# Sequence changes in a minibinder against a DUF4258 protein

The target was a DUF4258 domain-containing protein from Leptolyngbyaceae, possibly one domain of it. The site comprised a face of β-strands and the adjoining helices and loops, which the 84-residue binder met mainly through its first helix.

Target sequence: MGFYLSKHAEQQLERRKIPSELLNSVLERPQQVIEQDDSTHIYQSQLRFENGRSYLLRVVVSAQTEPAIVMTVYKTNQISRYWRSE

Starting binder: QLARLLAEEEDDEDDAREFERFLKYKYFFNIFFRRIREAKRSGSASAREIIARIREIIRRLAREFGDEEYFQFMFEELEEQLRQ

Computed backbone of the complex, before any changes:
Amino acid sequence: MGFYLSKHAEQQLERRKIPSELLNSVLERPQQVIEQDDSTHIYQSQLRFENGRSYLLRVVVSAQTEPAIVMTVYKTNQISRYWRSE
Amino acid sequence: QLARLLAEEEDDEDDAREFERFLKYKYFFNIFFRRIREAKRSGSASAREIIARIREIIRRLAREFGDEEYFQFMFEELEEQLRQ
């Protein structure tokens, strides 16, 4: 599946210094996928960043088109808040 | 050190709110778009009329939420879906 990055998602990657390789790992091999509705998914993975800390990277994906669209990203250390326990 | 931690927490809170706004906007967009595709498929309205109504709704939402970039994305996705 191919992905197109929205301008907002590109801006968030730059603002929060999220390497594209980490984003790609979430898009290609998400650890969890949460279905918000029939065409909106949250891809998320726990990832180790260059500062040595682990963060949850959450990505809103619109699957209505091909390629799918990465609408935005959210990097957080509040892993237990969003992590699904199954 | 404390000031730095508080600044990082504020950035996280801002990003969480923005993430939730995108989910909320996409949810409403999906509802409206589903209705428009159904109307187009049934022949009850022309694509031009459908686009005009959605633009007005999105413009009103943009005024209410004050975020033109989200609505630019929504316009682009809408036009792509209606071409199909």

All complexes were modeled, and all binding outcomes were predictions rather than measurements. Each variant changed the binder and was compared with the parent sequence, the best design up to that point.

## 1. Asp12Tyr, Phe19Tyr, Tyr27Phe, Arg34Tyr

These changes were predicted to be unfavorable for binding. The binder shifted, and Tyr12 lost the aspartate's hydrogen bonds to target Tyr74, Thr76 and Gln78. Tyr19 hydrogen-bonded to target Gln36 but covered less of the strand face. Either loss may have contributed.

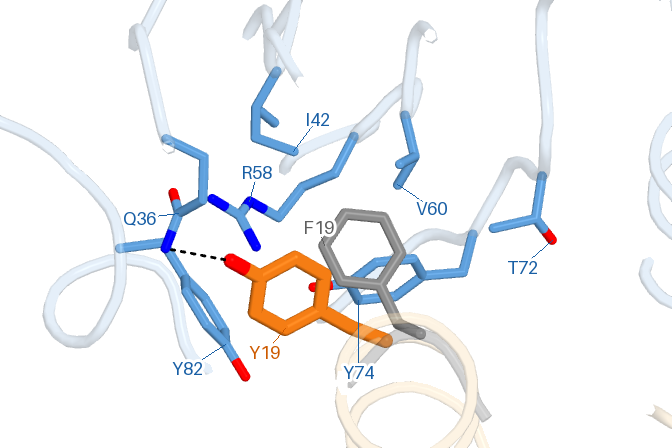
Phe19Tyr with target Gln36, Ile42, Val60 and Tyr74 (old side chain gray, new orange, target residues blue). Each close-up shows one of several predicted models, with close polar atoms joined by dashes; the discussion ignores those that don't recur across predictions.

## 2. Ala16Glu

With Ala16Glu in place, predicted binding was about the same. Glu16 still rested against target Tyr74, adding a salt bridge to Arg81 and a hydrogen bond to Tyr82. Binder Asp12 lost its hold on Tyr74, possibly offsetting these gains. The change was not kept.

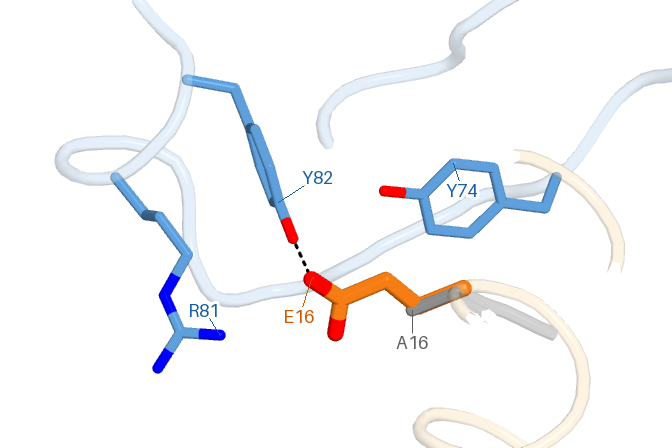
Ala16Glu with target Tyr74, Arg81 and Tyr82.

## 3. Phe19Tyr, Leu23Ile, Glu80Asp

The predicted consequence was weakened binding. The binder could not be placed reliably, so new contacts were unknown. In the parent sequence, Phe19 and Leu23 shared a hydrophobic patch formed by target Ile42 and Val60.

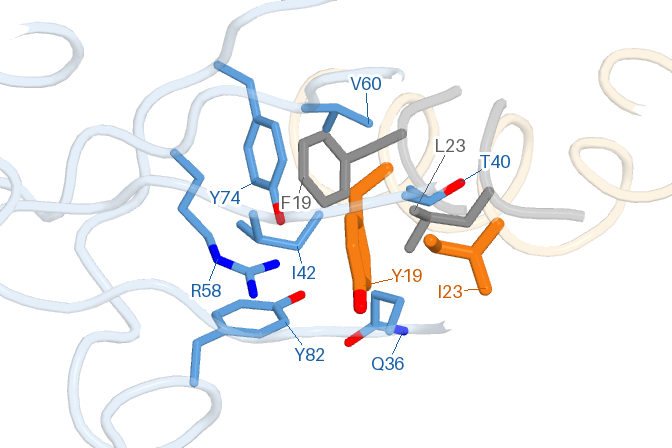
Phe19Tyr and Leu23Ile with target Ile42, Val60 and Tyr74.

## 4. Asp11Lys, Ala16Gly, Phe19Leu

Against the parent sequence, this set lowered predicted affinity. No dependable complex emerged. Lysine replaced an acid paired with target Arg16, glycine tends to destabilize helices, and leucine offers less surface than phenylalanine; any could have mattered.

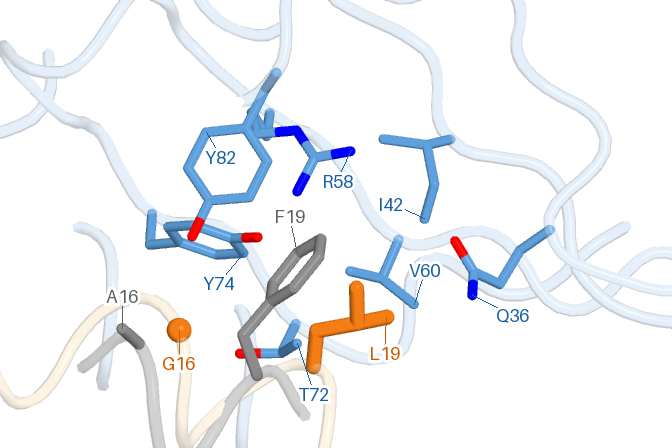
Phe19Leu and Ala16Gly with target Ile42, Val60 and Tyr74.

## 5. Leu23Phe, Tyr27Phe, Phe73Leu

These changes were predicted to be strongly unfavorable. The binder's placement was again uncertain. Only Leu23 had been firmly engaged, against target Gln36, Ile42 and Val60, where a ring may have been too bulky.

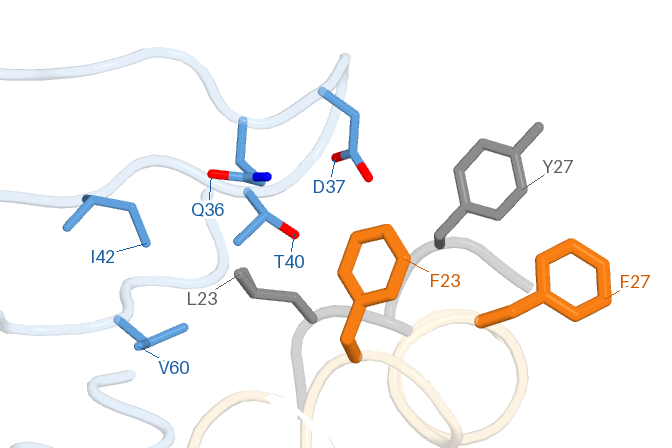
Leu23Phe and Tyr27Phe with target Gln36, Ile42 and Val60.

## 6. Asp14Glu, Phe22Met, Phe33Leu

With these changes, the binder was expected to bind better. The longer Glu14 formed salt bridges with target Arg15 and Arg16, which aspartate had not held. Met22 retained the ring's contacts with target His8, Met71 and Thr72, and Leu33 newly met target Gln64. All three were carried forward, their individual contributions unresolved.

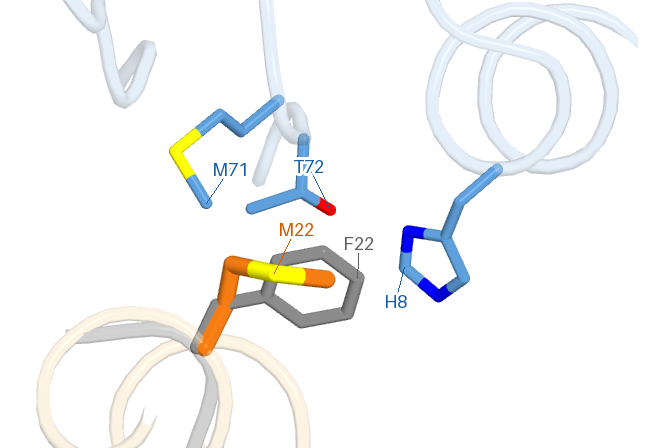
Phe22Met with target His8, Met71 and Thr72.

## 7. Lys26Met

The computed consequence of Lys26Met was strengthened binding. Methionine gave up hydrogen bonds to target Ser39 and Thr40, kept the packing against Thr40, Ser62 and Met71, and added Val60. Binder Phe29 also settled against target Ile69 and Met71. An uncharged chain probably suited this partly hydrophobic surface better, and it was retained.

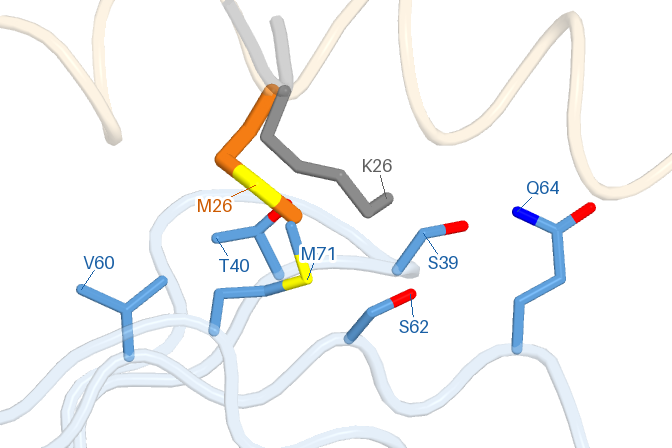
Lys26Met with target Thr40, Val60, Ser62 and Met71.

## 8. Asp15Tyr, Ala16Glu, Arg37Leu

Relative to the parent sequence, this combination lowered predicted affinity. Tyr15 exchanged salt bridges with target Arg15 and Arg16 for backbone hydrogen bonds to Val73 and Lys75. Glu16 again reached target Arg81, and Leu37 stayed against target Thr65. Since Ala16Glu alone had been neutral, the lost charge at position 15 was a plausible cause.

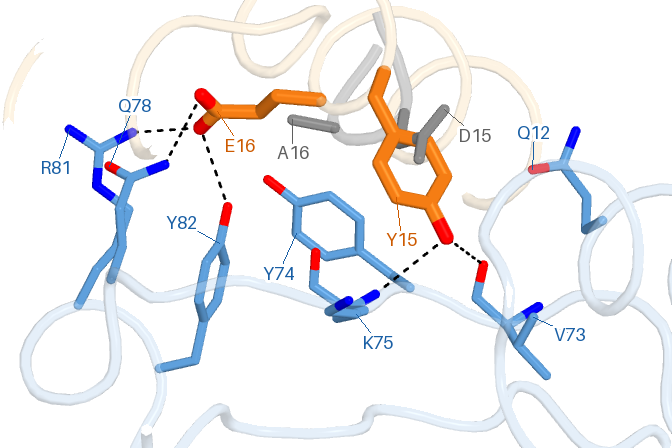
Asp15Tyr and Ala16Glu with target Val73, Tyr74, Lys75 and Arg81.

## 9. Ala16Glu, Leu23Ile, Ile51Leu, Phe65Lys

This set was predicted to be favorable for binding. Glu16 engaged target Arg81 and Tyr82, this time without displacing binder Asp12 from target Tyr74. Ile23 kept leucine's contacts with target Ile42 and Val60, while binder positions 51 and 65 made no lasting target contact. No single change could be credited, and all four entered the parent sequence.

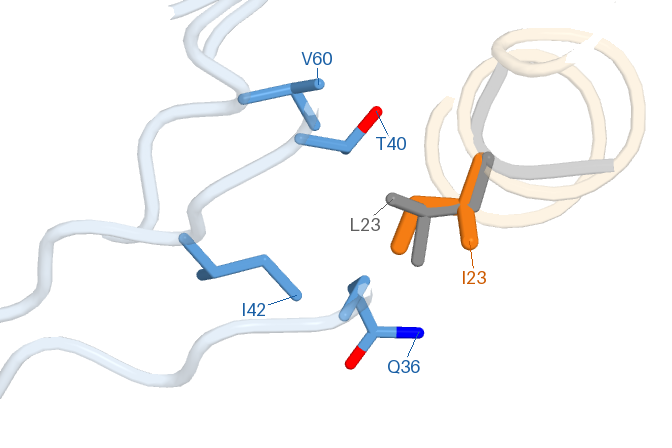
Leu23Ile with target Ile42 and Val60.

## 10. Glu16Lys, Glu18Tyr, Arg34Lys, Arg37Trp

With these changes, expected binding was about the same. Lys16 put a positive charge near target Arg81, and Tyr18 traded a salt bridge with target Arg15 for packing against His8. Lys34 and Trp37 lay against target Gln64 and Thr65, respectively. The lost salt bridges were apparently dispensable or compensated. The set was not adopted.

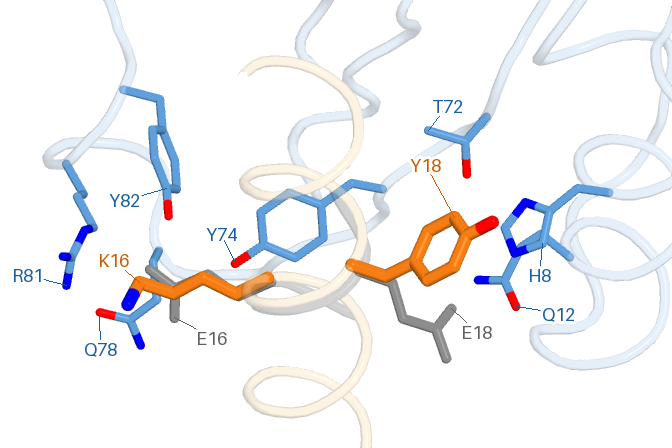
Glu16Lys and Glu18Tyr with target His8, Tyr74 and Arg81.

## 11. Asp12Phe, Arg34Leu, Glu80Leu, Gln84Tyr

The modeled consequence was weakened binding. Phe12 packed against target Tyr55 and Lys75 through Asn77 but could not reproduce the aspartate's hydrogen bonds. In the binder's third helix, Leu80 lost a hydrogen bond to target Tyr4, which Tyr84 only grazed. The new packing seemingly did not repay these polar losses.

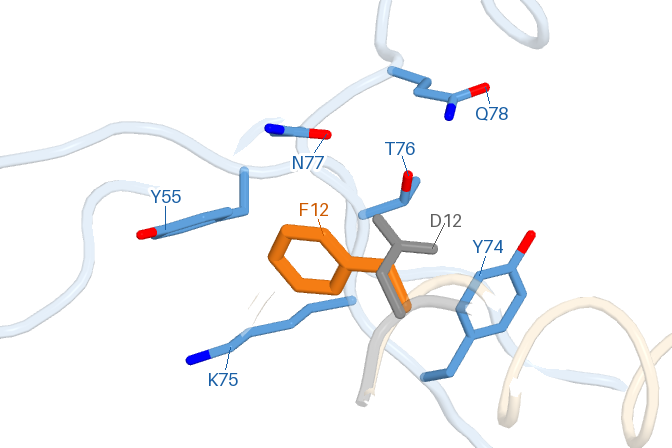
Asp12Phe with target Tyr55, Tyr74, Thr76 and Gln78.

## 12. Asp11Glu, Ser42Arg, Ile50Leu

These changes left predicted affinity near that of the parent sequence. Glu11 preserved the salt bridge to target Arg16, and the other two positions remained clear of the target. None was kept.

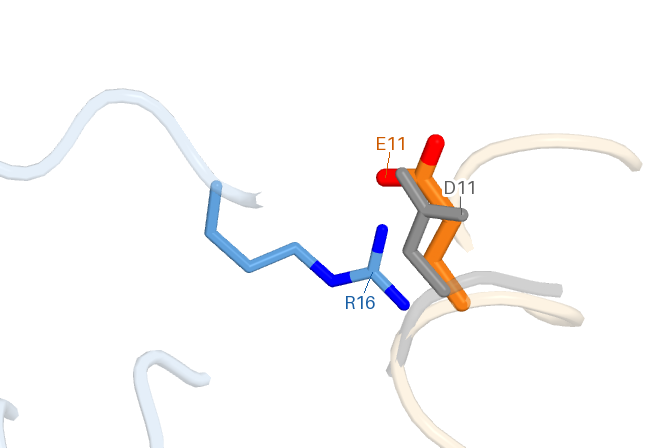
Asp11Glu with target Arg16.

## 13. Asp11Glu, Phe19Gly, Glu38Arg, Phe73Tyr

This combination was predicted to be roughly neutral for binding. Gly19 gave up nearly all of the ring's packing on the target strands, while binder Asp12 gained a salt bridge to target Lys75. The contacts did not readily explain why so large a deletion was tolerated. The parent sequence was unchanged.

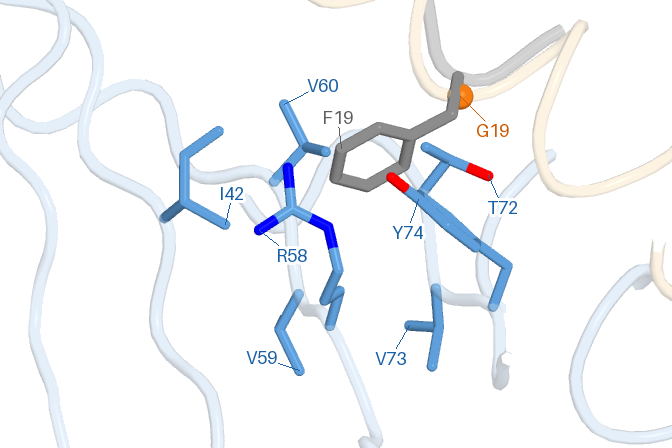
Phe19Gly with target Ile42, Val60, Thr72 and Tyr74.

## 14. Glu8Thr, Glu18Asp, Phe19Leu, Arg37Lys

With these changes, the binder was expected to bind worse. Thr8 lost a hydrogen bond to target Tyr55, Asp18 left target Arg15 for His8 and Thr72, and Leu19 touched only target Val60 and Tyr74. Binder Asp11 also released target Arg16. Given the tolerance of Gly19, reduced packing alone was an unconvincing explanation.

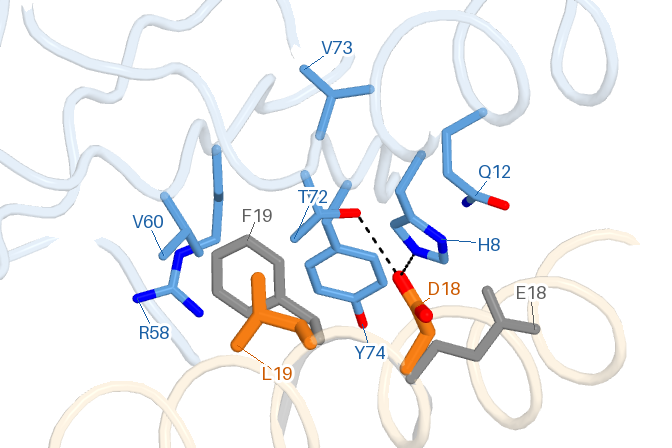
Phe19Leu and Glu18Asp with target His8, Val60, Thr72 and Tyr74.

## 15. Asp11Glu, Tyr27Pro, Phe73Asp

The predicted consequence was strengthened binding. Glu11 still paired with target Arg16, whereas Pro27 and Asp73 only brushed target Asp37 and His8, respectively. In the third helix, binder Glu77 gained a hydrogen bond to the target Lys7 backbone, and Gln81 met target Tyr4. Asp11Glu had appeared in neutral variants, so the other changes may have helped indirectly. All three were carried forward.

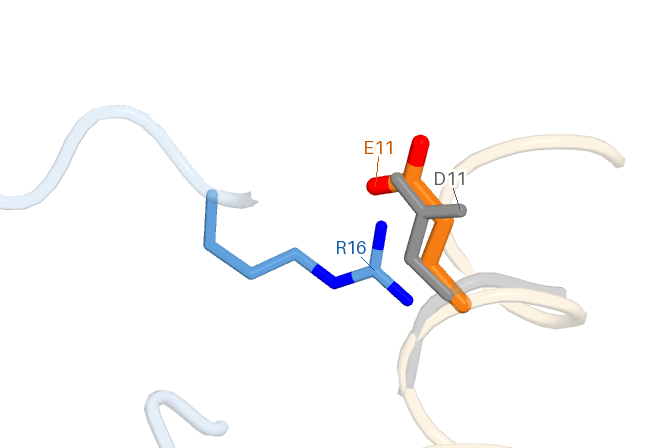
Asp11Glu with target Arg16.

## 16. Pro27Arg

With the parent sequence as baseline, Pro27Arg lowered predicted affinity. Arginine, like proline, scarcely reached target Asp37, but binder Glu14 lost its salt bridge to target Arg15. Proline may have shaped the helix favorably; direct contacts did not explain the difference.

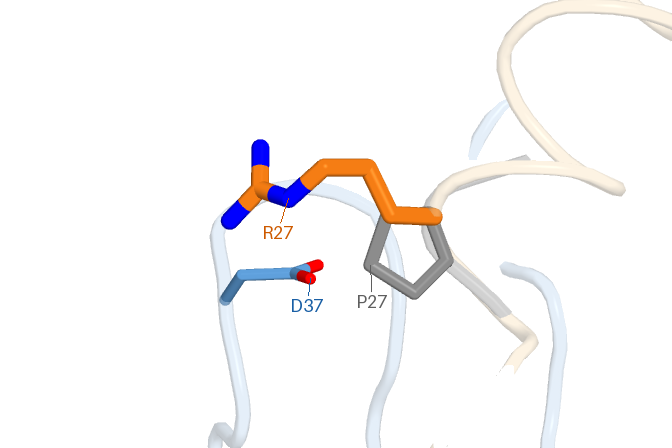
Pro27Arg with target Asp37.

## 17. Glu16Tyr, Phe19Tyr, Phe29Leu, Arg37Trp

These changes were predicted to be strongly unfavorable for binding. Tyr16 lost the bonds to target Arg81 and Tyr82. Tyr19 hydrogen-bonded to target Arg58 but left Ile42 and Thr72, and Leu29 lost target Ile69. Binder Glu11 also released target Arg16, suggesting cumulative disruption along the helix.

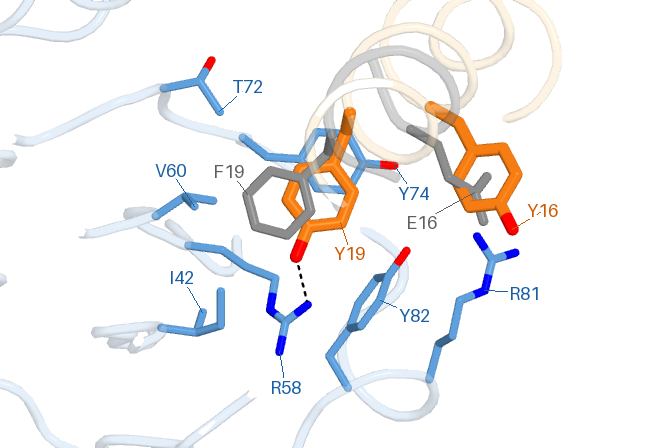
Phe19Tyr and Glu16Tyr with target Arg58, Tyr74, Arg81 and Tyr82.

## 18. Arg4Pro

With Arg4Pro in place, predicted binding was about the same. Neither residue engaged the target, although binder Glu8 gained a salt bridge to target Arg53. The change was not retained.

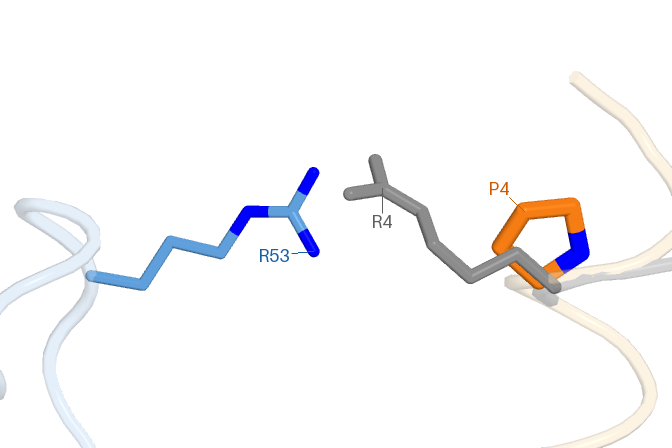
Arg4Pro with target Arg53.

## Final design and preferences of the target

The best design was variant 15, which accumulated the changes of variants 6, 7, 9 and 15. It was predicted to bind far better than the starting binder, with a confidently modeled interface.

Final binder: QLARLLAEEEEDEEDEREFERMIKYMPFFNIFLRRIREAKRSGSASAREILARIREIIRRLAREKGDEEYFQDMFEELEEQLRQ

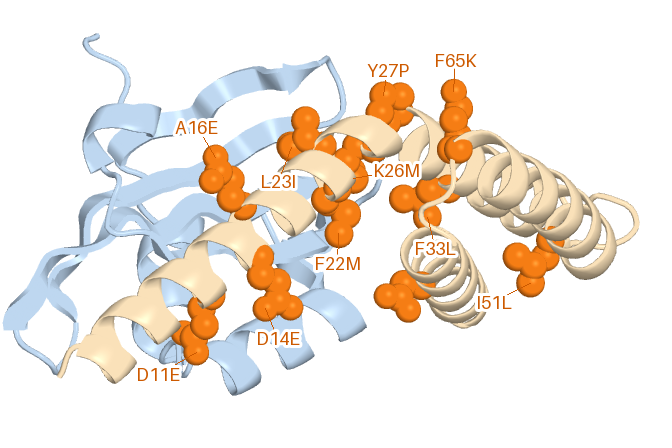
The final complex, with the target pale blue, the binder pale orange and side chains differing from the start as orange spheres.

The predictions favored an acidic stretch early in the binder's first helix. Glu11, Glu14, Asp15 and Glu18 faced target Arg15 and Arg16, Asp12 hydrogen-bonded to target Tyr74, Thr76 and Gln78, and Glu16 met target Arg81. Variants with aromatic residues at 12 or 15 fared worse, whereas positions 16 and 18 were more forgiving.

Further along, the predictions favored hydrophobic side chains. Binder Phe19, Met22, Ile23, Met26 and Phe29 covered target Ile42, Val60, Ile69, Met71 and Tyr74, with methionine at 26 the only improvement isolated by a single change. Binder Asn30 hydrogen-bonded to target Thr40 and Ser62, and polar third-helix residues engaged target Tyr4 and Lys7.

The predictions argued against replacing binder Pro27 with arginine and, less certainly because other changes accompanied them, against lysine at 11, phenylalanine at 23, and tyrosine or leucine at 19, although one variant tolerated glycine there.